# Shaping a minibinder against RsmG

The binder covers a largely helical surface of RsmG, a 16S rRNA methyltransferase from Bacillota, where nonpolar side chains lie among charged ones. Two helices of the 65-residue binder rest against it. All structures here are modeled, so read every effect on binding as a prediction rather than a measurement.

Target sequence: MTTSIFAFEFYFDFNQPISICDVGAGAGFPSIPLKIMFPQLKVTIVDSLNKRIQFLNHLASELQLQDVSFIHDRAETFGKGVYRESYDVVTARAVARLSVLSELCLPLVKKGGQFVALKSSKGEEELEEAKFAISVLGGNVTETHTFELPEDAGERQMFIIDKKRQTPKKYPRKPGTPNKTPLLEK

Starting binder: MRRERERERRRERIEEWLEVFEELFEAFKRIEKSFVDDGSEYVLYKEFKDELKEFKEIIILLRAR

Predicted starting complex, target first:
């Protein structure tokens, strides 16, 4: 967590009002800690579980956070809405394959922005699998960072994917389709 | 000397992250008092508490370096 946060600071100036969308953030980590540390960030969290959104709203109220939005929606539906291609940074930490995460996230990234994927082990293998999807979706991998957590907790990887072109309007496909039939080279 | 300033800057940032943890922990404690009635809500609160614990543990490990 903290090591990943230093990597974020290395590539992004979080003292600017950067808009961040976190797709499937779960308990709100690392997005909520980042917002507390860097009050200028504009944070949106999208999650399909309404009770988790309700919890995050209560947490943000207790912390008196400004410029935070918690959206109860599917990422596929959200990526076709009014916030399509509107975020400076989109991040995801879900367990899905990188090709699937790319289809959920890249449609939300503005041209010139970045998708940041946080992966545990086997990230290089997943990256190779995802190259086709990333390219079709308008992205290009520009940075790969590998770091090892203390106490034999394992290796973590961070991929930075630049949004070079608009994502074709076909994507994201209908909810559930990206997970069932990932965009892989035919 | 440049290395000493860099280590001090890193240590200061790590202490700032510990302060972020304290804010989160205190906010969570207030929410937890108000809302633990339902099995599904209990699971969500436990997930958050586990993330807080992990967050603190990582900060402490990095501080000890």
């Amino acid at each position: 967590m903290t090591t990943s946060i230093f990597a974020f600071e290395f590539y992004f100036d979080f003292n600017q009002p950067i808009s961040i969308c976190d797709v499937g953030a779960g308990a709100g980590f690392p997005s909520i800690p980042l917002k507390i540390m860097f009050p200028q960030l504009k944070v949106t969290i999208v999650d399909s579980l309404n009770k988790r959104i309700q919890f995050l709203n209560h947490l943000a109220s207790e912390l008196q956070l400004q410029d935070v939005s918690f959206i109860h929606d599917r990422a596929e539906t959200f990526g076709k809405g009014v916030y399509r291609e509107s975020y400076d940074v989109v991040t995801a930490r879900a367990v899905a394959r990188l090709s699937v995460l790319s289809e959920l996230c890249l449609p939300l990234v503005k041209k010139g922005g970045q998708f940041v994927a946080l992966k545990s082990s086997k990230g290089e293998e997943e990256l190779e699998e995802a190259k086709f999807a990333i390219s079709v979706l308008g992205g290009n991998v520009t940075e790969t960072h590998t770091f090892e957590l203390p106490e034999d907790a394992g290796e973590r990887q961070m991929f930075i994917i630049d949004k070079k072109r608009q994502t074709p309007k076909k994507y994201p496909r209908k909810p559930g389709t990206p997970n069932k039939t990932p965009l892989l080279e035919k | 000397m440049r290395r000493e300033r860099e280590r001090e800057r890193r240590r200061e940032r790590i202490e700032e992250w510990l302060e972020v943890f304290e804010e989160l922990f205190e906010a969570f404690k207030r929410i937890e008092k108000s809302f633990v009635d339902d099995g599904s809500e209990y699971v969500l609160y436990k997930e958050f508490k586990d993330e807080l614990k992990e967050f603190k543990e990582i900060i402490i490990l990095l501080r000890a370096r």

Each candidate makes substitutions in the working design, the best binder so far. They carry forward only if the candidate ranks better.

## Candidate 1

Binder Trp17 touches target Ile5, Pro33, Leu34, Met37 and Phe38. What does changing tryptophan 17 to tyrosine do?

Prediction: The candidate ranks worse. Tyrosine reaches target Phe6 and hydrogen-bonds to Glu9 but leaves Pro33, Leu34 and Phe38. In this setting, the larger ring's coverage may matter more.

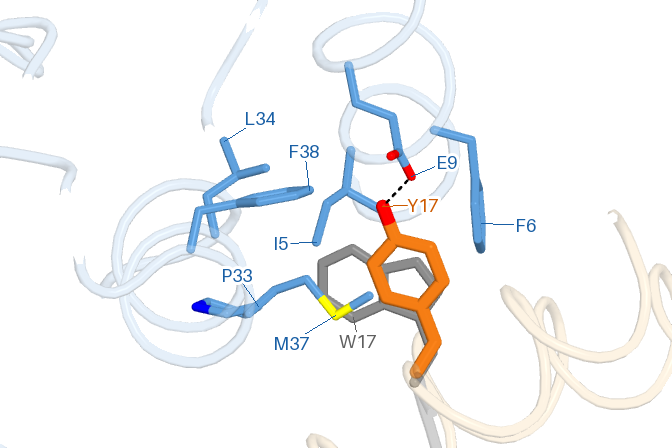
Tryptophan 17 to tyrosine, with the old side chain gray, the new one orange, and target residues including Glu9, Pro33 and Met37 blue. The close-ups each come from a single predicted structure, whose polar contacts are dashed; the text goes by what most predictions agree on, which may be fewer bonds.

## Candidate 2

Binder Glu23 grazes target Ile36 and Leu63. How does glutamate 23 to arginine fare?

Prediction: It ranks about the same. Arginine rests against target Ile36 and hydrogen-bonds to the Leu63 backbone, perhaps too peripherally to matter.

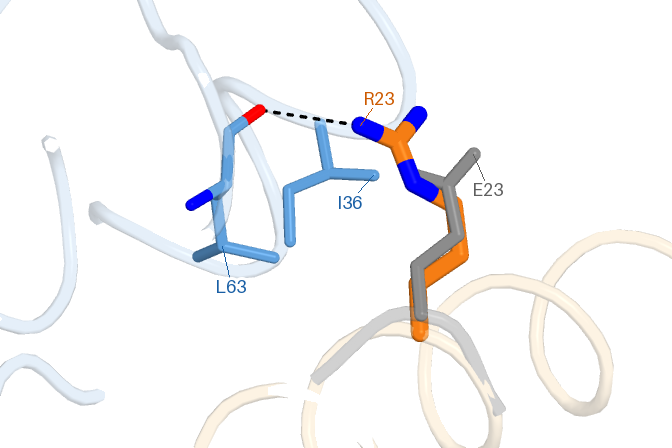
Glutamate 23 to arginine, near target Ile36 and Leu63.

## Candidate 3

Binder Ile59 has no lasting target contact. What follows from isoleucine 59 to leucine?

Prediction: The ranking holds level. Leucine meets target Phe6 while binder Arg13 leaves target Phe38, possibly an even trade.

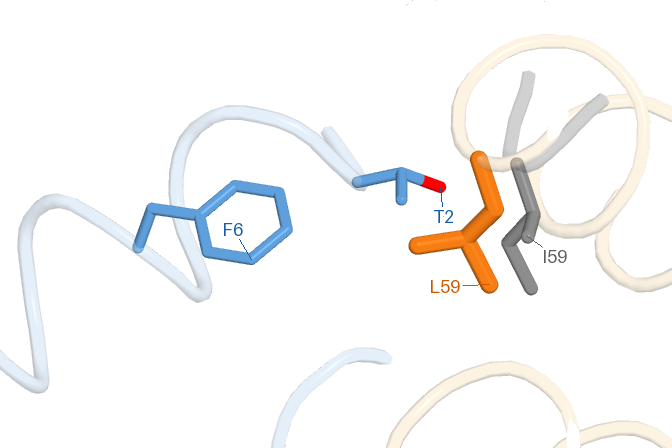
Isoleucine 59 to leucine, near target Thr2 and Phe6.

## Candidate 4

Binder Arg30 forms a salt bridge with target Glu62, and binder Phe55 touches target Ile5, Phe29 and Pro33. Binder Ile58 and Leu62 graze target Thr2 and Thr3, respectively. What comes of combining arginine 30 to tyrosine, phenylalanine 55 to histidine, isoleucine 58 to valine and leucine 62 to alanine?

Prediction: The set is predicted to destabilize the complex. Valine contacts target Thr2, Thr3 and Pro150, but the salt bridge disappears, histidine misses target Pro33, and alanine makes no consistent contact. Lost charge pairing and nonpolar packing may both contribute.

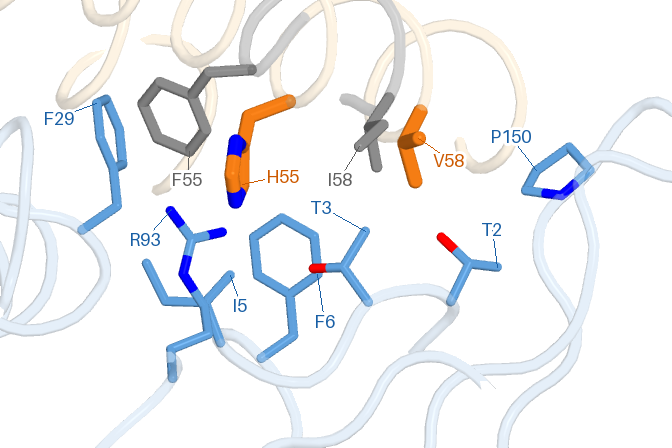
Phenylalanine 55 to histidine and isoleucine 58 to valine, near target Thr2, Ile5, Phe29 and Pro150.

## Candidate 5

Binder Leu24 lies against target Phe29, Pro33 and Ile36. What is the effect of leucine 24 to isoleucine?

Prediction: Modeled binding is essentially unchanged. Isoleucine loses target Phe29 but keeps the other two, so similar nonpolar bulk appears sufficient.

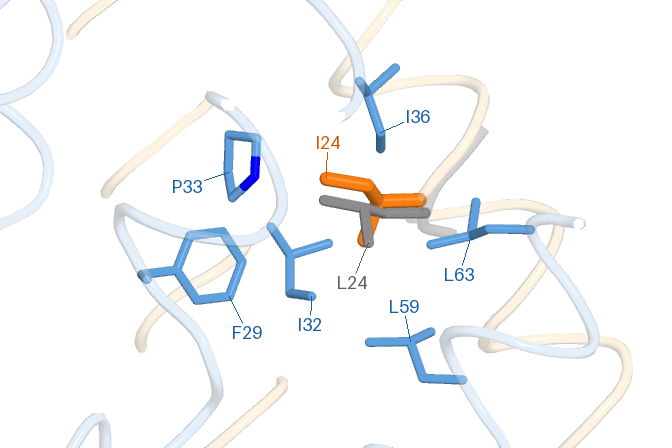
Leucine 24 to isoleucine, near target Phe29, Pro33 and Ile36.

## Candidate 6

Binder Phe28 touches target Phe55, and binder Leu44 touches target Lys51 and Arg52. Binder Glu57 has no regular partner, while binder Ile58 brushes target Thr2. How do phenylalanine 28 to leucine, leucine 44 to valine, glutamate 57 to arginine and isoleucine 58 to glutamine fare together?

Prediction: This candidate ranks better, and all four substitutions enter the working design. Leucine keeps target Phe55, and valine adds it to that position's contacts. Arginine grazes target Glu151, and glutamine grazes Leu149. A better fit around target Phe55 is plausible, though this comparison isolates no substitution.

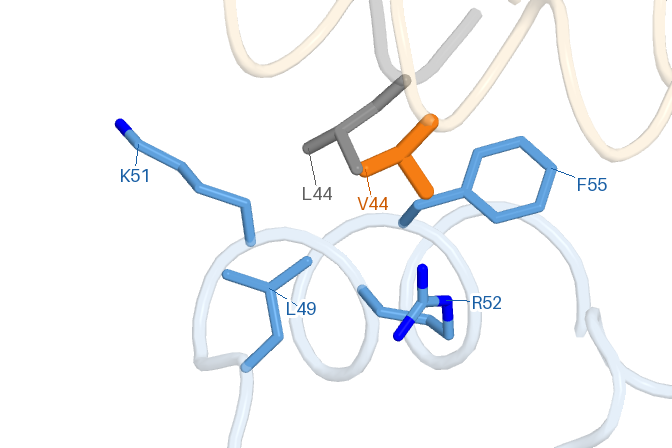
Leucine 44 to valine, near target Lys51, Arg52 and Phe55.

## Candidate 7

Binder Glu41 forms a salt bridge with target Lys51. What does glutamate 41 to leucine do?

Prediction: Leucine is predicted to stabilize the complex and joins the working design. It lies against target Lys51, Gln54 and Phe55. Covering the aromatic ring and the lysine's hydrocarbon stem probably outweighs the lost charge pair.

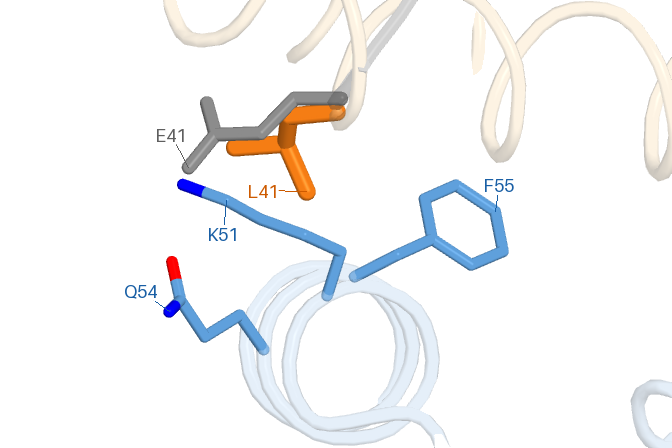
Glutamate 41 to leucine, near target Lys51, Gln54 and Phe55.

## Candidate 8

Binder Trp17 now touches target Ile5, Phe6, Pro33, Leu34 and Met37 and hydrogen-bonds to Glu9. How does tryptophan 17 to tyrosine fare in this working design?

Prediction: It ranks about the same. Tyrosine keeps the hydrogen bond but again loses target Pro33 and Leu34. The contacts do not clearly explain the difference from candidate 1.

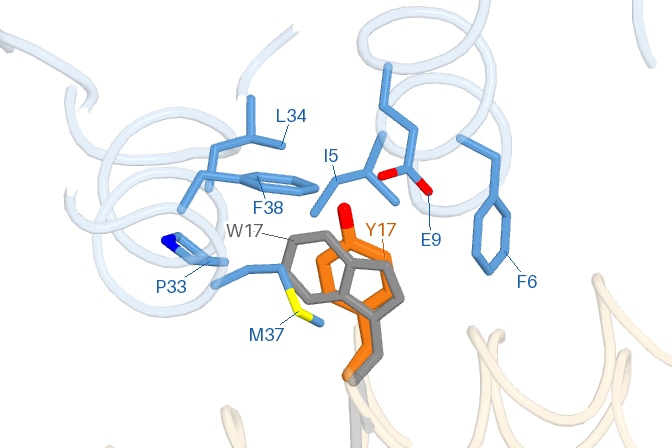
Tryptophan 17 to tyrosine, near target Phe6, Glu9, Pro33 and Met37.

## Candidate 9

Binder Lys29 makes no sustained target contact. What follows from lysine 29 to aspartate?

Prediction: The ranking hardly moves. Aspartate also lacks a target partner, which probably makes the charge reversal harmless.

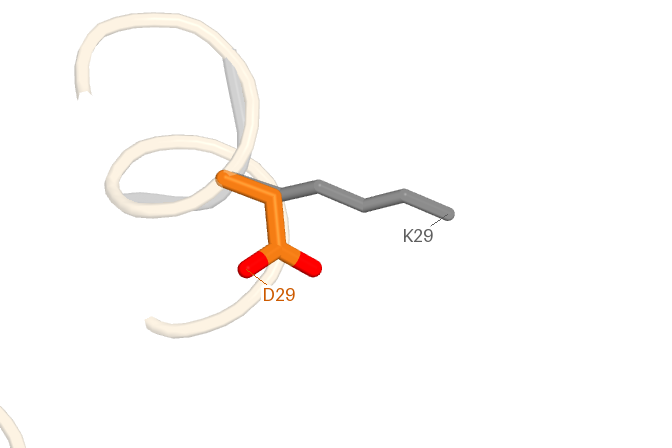
Lysine 29 to aspartate, with no target residue near enough to show.

## Candidate 10

Binder Arg13, Glu47 and Arg57 form salt bridges with target Glu9, Arg52 and Glu151, respectively. Binder Leu24 touches target Pro33, Ile36 and Leu59. What happens with arginine 13 to isoleucine, leucine 24 to lysine, glutamate 47 to lysine and arginine 57 to leucine?

Prediction: The candidate is predicted to bind far worse. The binder shifts, and all three bridges vanish. Its Lys24 retains only target Ile36, and its Lys47 approaches the similarly charged target Arg93. Charge in a nonpolar patch and repulsion are likely contributors, but their effects cannot be separated.

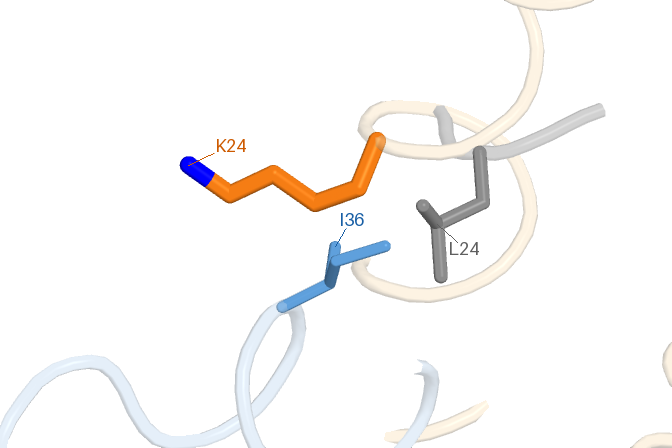
Leucine 24 to lysine near target Ile36, with the old binder overlaid on the new pose.

## Candidate 11

Binder Leu28 touches target Phe55. What does returning leucine 28 to phenylalanine do?

Prediction: The reversal ranks worse, supporting leucine here. The ring adds target Leu59, but binder Phe48 trades target Phe29 and Leu59 for Gly26 and Arg52. The extra bulk may displace this neighbor.

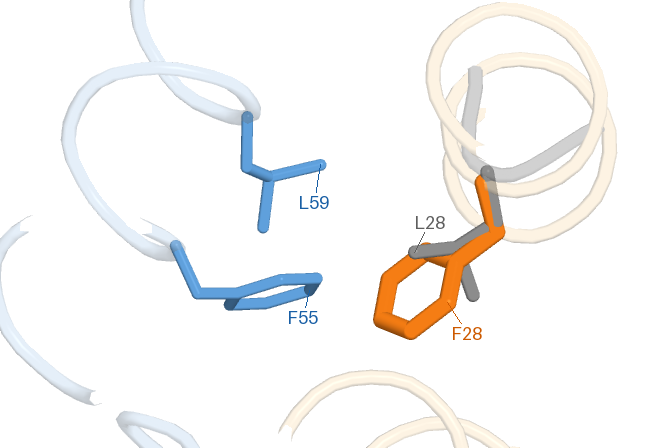
Leucine 28 to phenylalanine, near target Phe55 and Leu59.

## Candidate 12

Binder Leu61 rests on target Pro150 and Glu151. How does leucine 61 to isoleucine compare?

Prediction: The two rank about equally. Isoleucine keeps both contacts, suggesting that this target loop tolerates different branching.

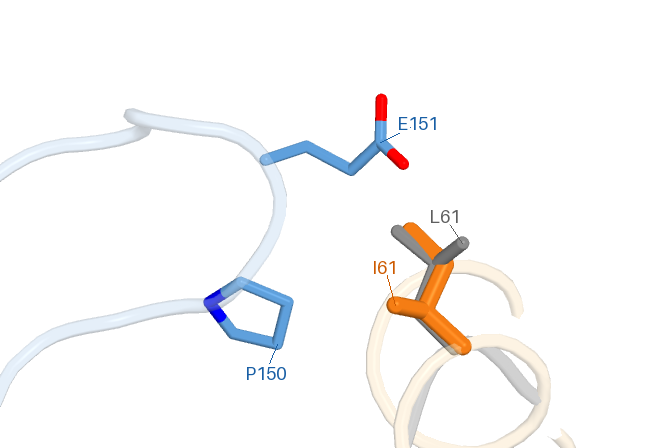
Leucine 61 to isoleucine, near target Pro150 and Glu151.

## Candidate 13

Binder Arg13 touches target Phe6 and Glu9, and binder Phe21 touches target Pro33. Binder Phe35 meets target Phe55 and His58, and binder Leu61 meets target Pro150 and Glu151. What comes of arginine 13 to isoleucine, phenylalanine 21 to leucine, phenylalanine 35 to tyrosine and leucine 61 to methionine?

Prediction: Expected binding stays similar. Isoleucine keeps only target Phe6, leucine loses contact, tyrosine adds a hydrogen bond to target His58, and methionine preserves the loop contacts. Gains and losses may cancel, but binder Ile13 alone seems unlikely to explain candidate 10.

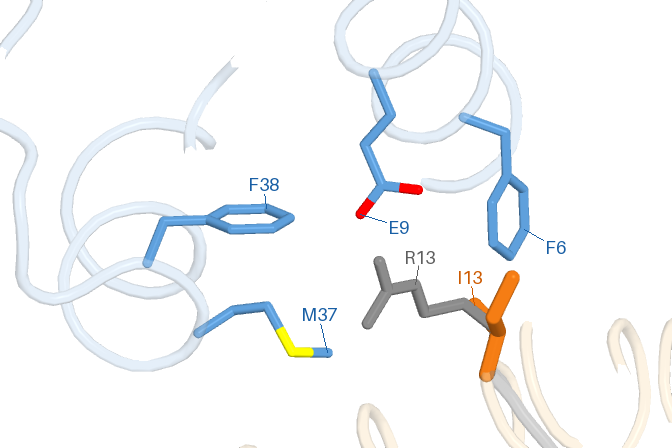
Arginine 13 to isoleucine, near target Phe6, Glu9, Met37 and Phe38.

## Candidate 14

Binder Phe35 lies against target Phe55 and His58. What is the effect of phenylalanine 35 to methionine?

Prediction: Little changes in the ranking. Methionine keeps only target His58, while binder Ile31 picks up target Phe55, perhaps compensating.

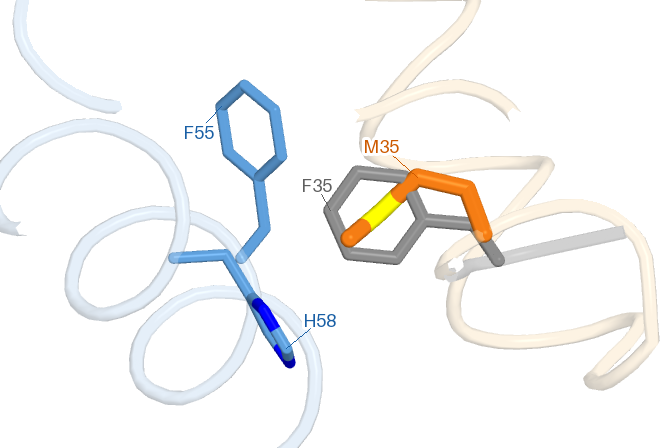
Phenylalanine 35 to methionine, near target Phe55 and His58.

## Candidate 15

Binder Arg57 forms a salt bridge with target Glu151. How does arginine 57 to glutamine fare?

Prediction: It ranks alongside the working design. Glutamine has no persistent target contact, suggesting that the bridge contributes little.

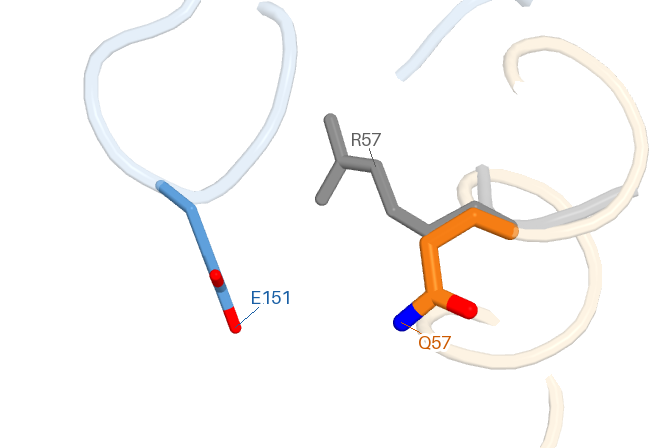
Arginine 57 to glutamine, near target Glu151.

## Candidate 16

Binder Arg30 pairs its charge with target Glu62. What follows from arginine 30 to histidine?

Prediction: Computed binding is comparable. Histidine touches and hydrogen-bonds to target Glu62, which may stand in for the salt bridge.

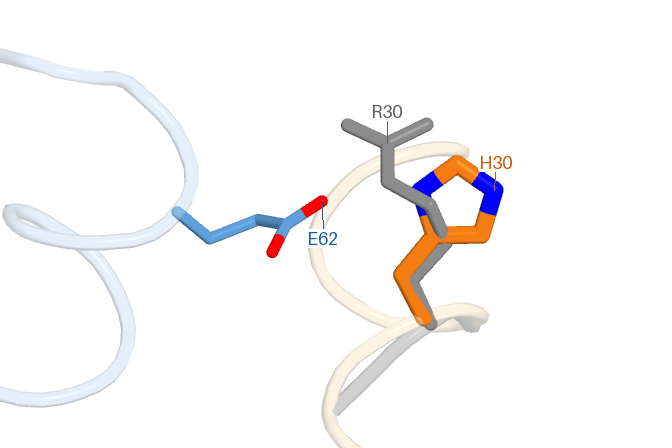
Arginine 30 to histidine, near target Glu62.

## What this target wants

Candidate 7 is the best design overall, ranking better than the start with a confidently modeled interface. It carries Leu28, Leu41, Val44, Arg57 and Gln58.

Final binder: MRRERERERRRERIEEWLEVFEELFEALKRIEKSFVDDGSLYVVYKEFKDELKEFKRQIILLRAR

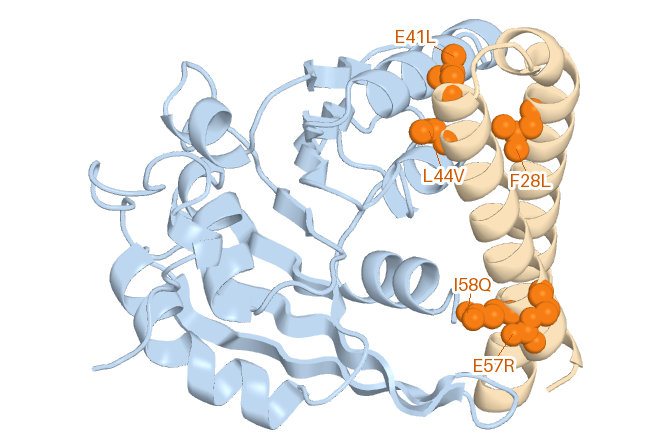
The final complex, with the target pale blue, the binder pale orange, and side chains that differ from the start as orange spheres.

The predictions favor aliphatic side chains around target Phe55. Binder Leu28 and Leu41 each have support from a single substitution, while Val44 has support only within a group. The target's Phe29, Pro33, Ile36 and Met37 patch appears to suit nonpolar coverage, supplied by binder Val20, leucine or isoleucine at 24, and the aromatic Trp17, Phe48 and Phe55. Tryptophan is the safer choice at 17, since tyrosine at best matches it.

Among polar contacts, the predictions are consistent with a hydrogen-bond donor such as arginine or histidine at binder position 30 and an acid at 47, near target Arg52 and Arg93. Binder positions 23, 29, 35, 57, 59 and 61 tolerate the single substitutions tried. The predictions argue against phenylalanine at 28 and, less certainly because the evidence comes from combinations, against lysine at 24 or 47 and histidine at 55.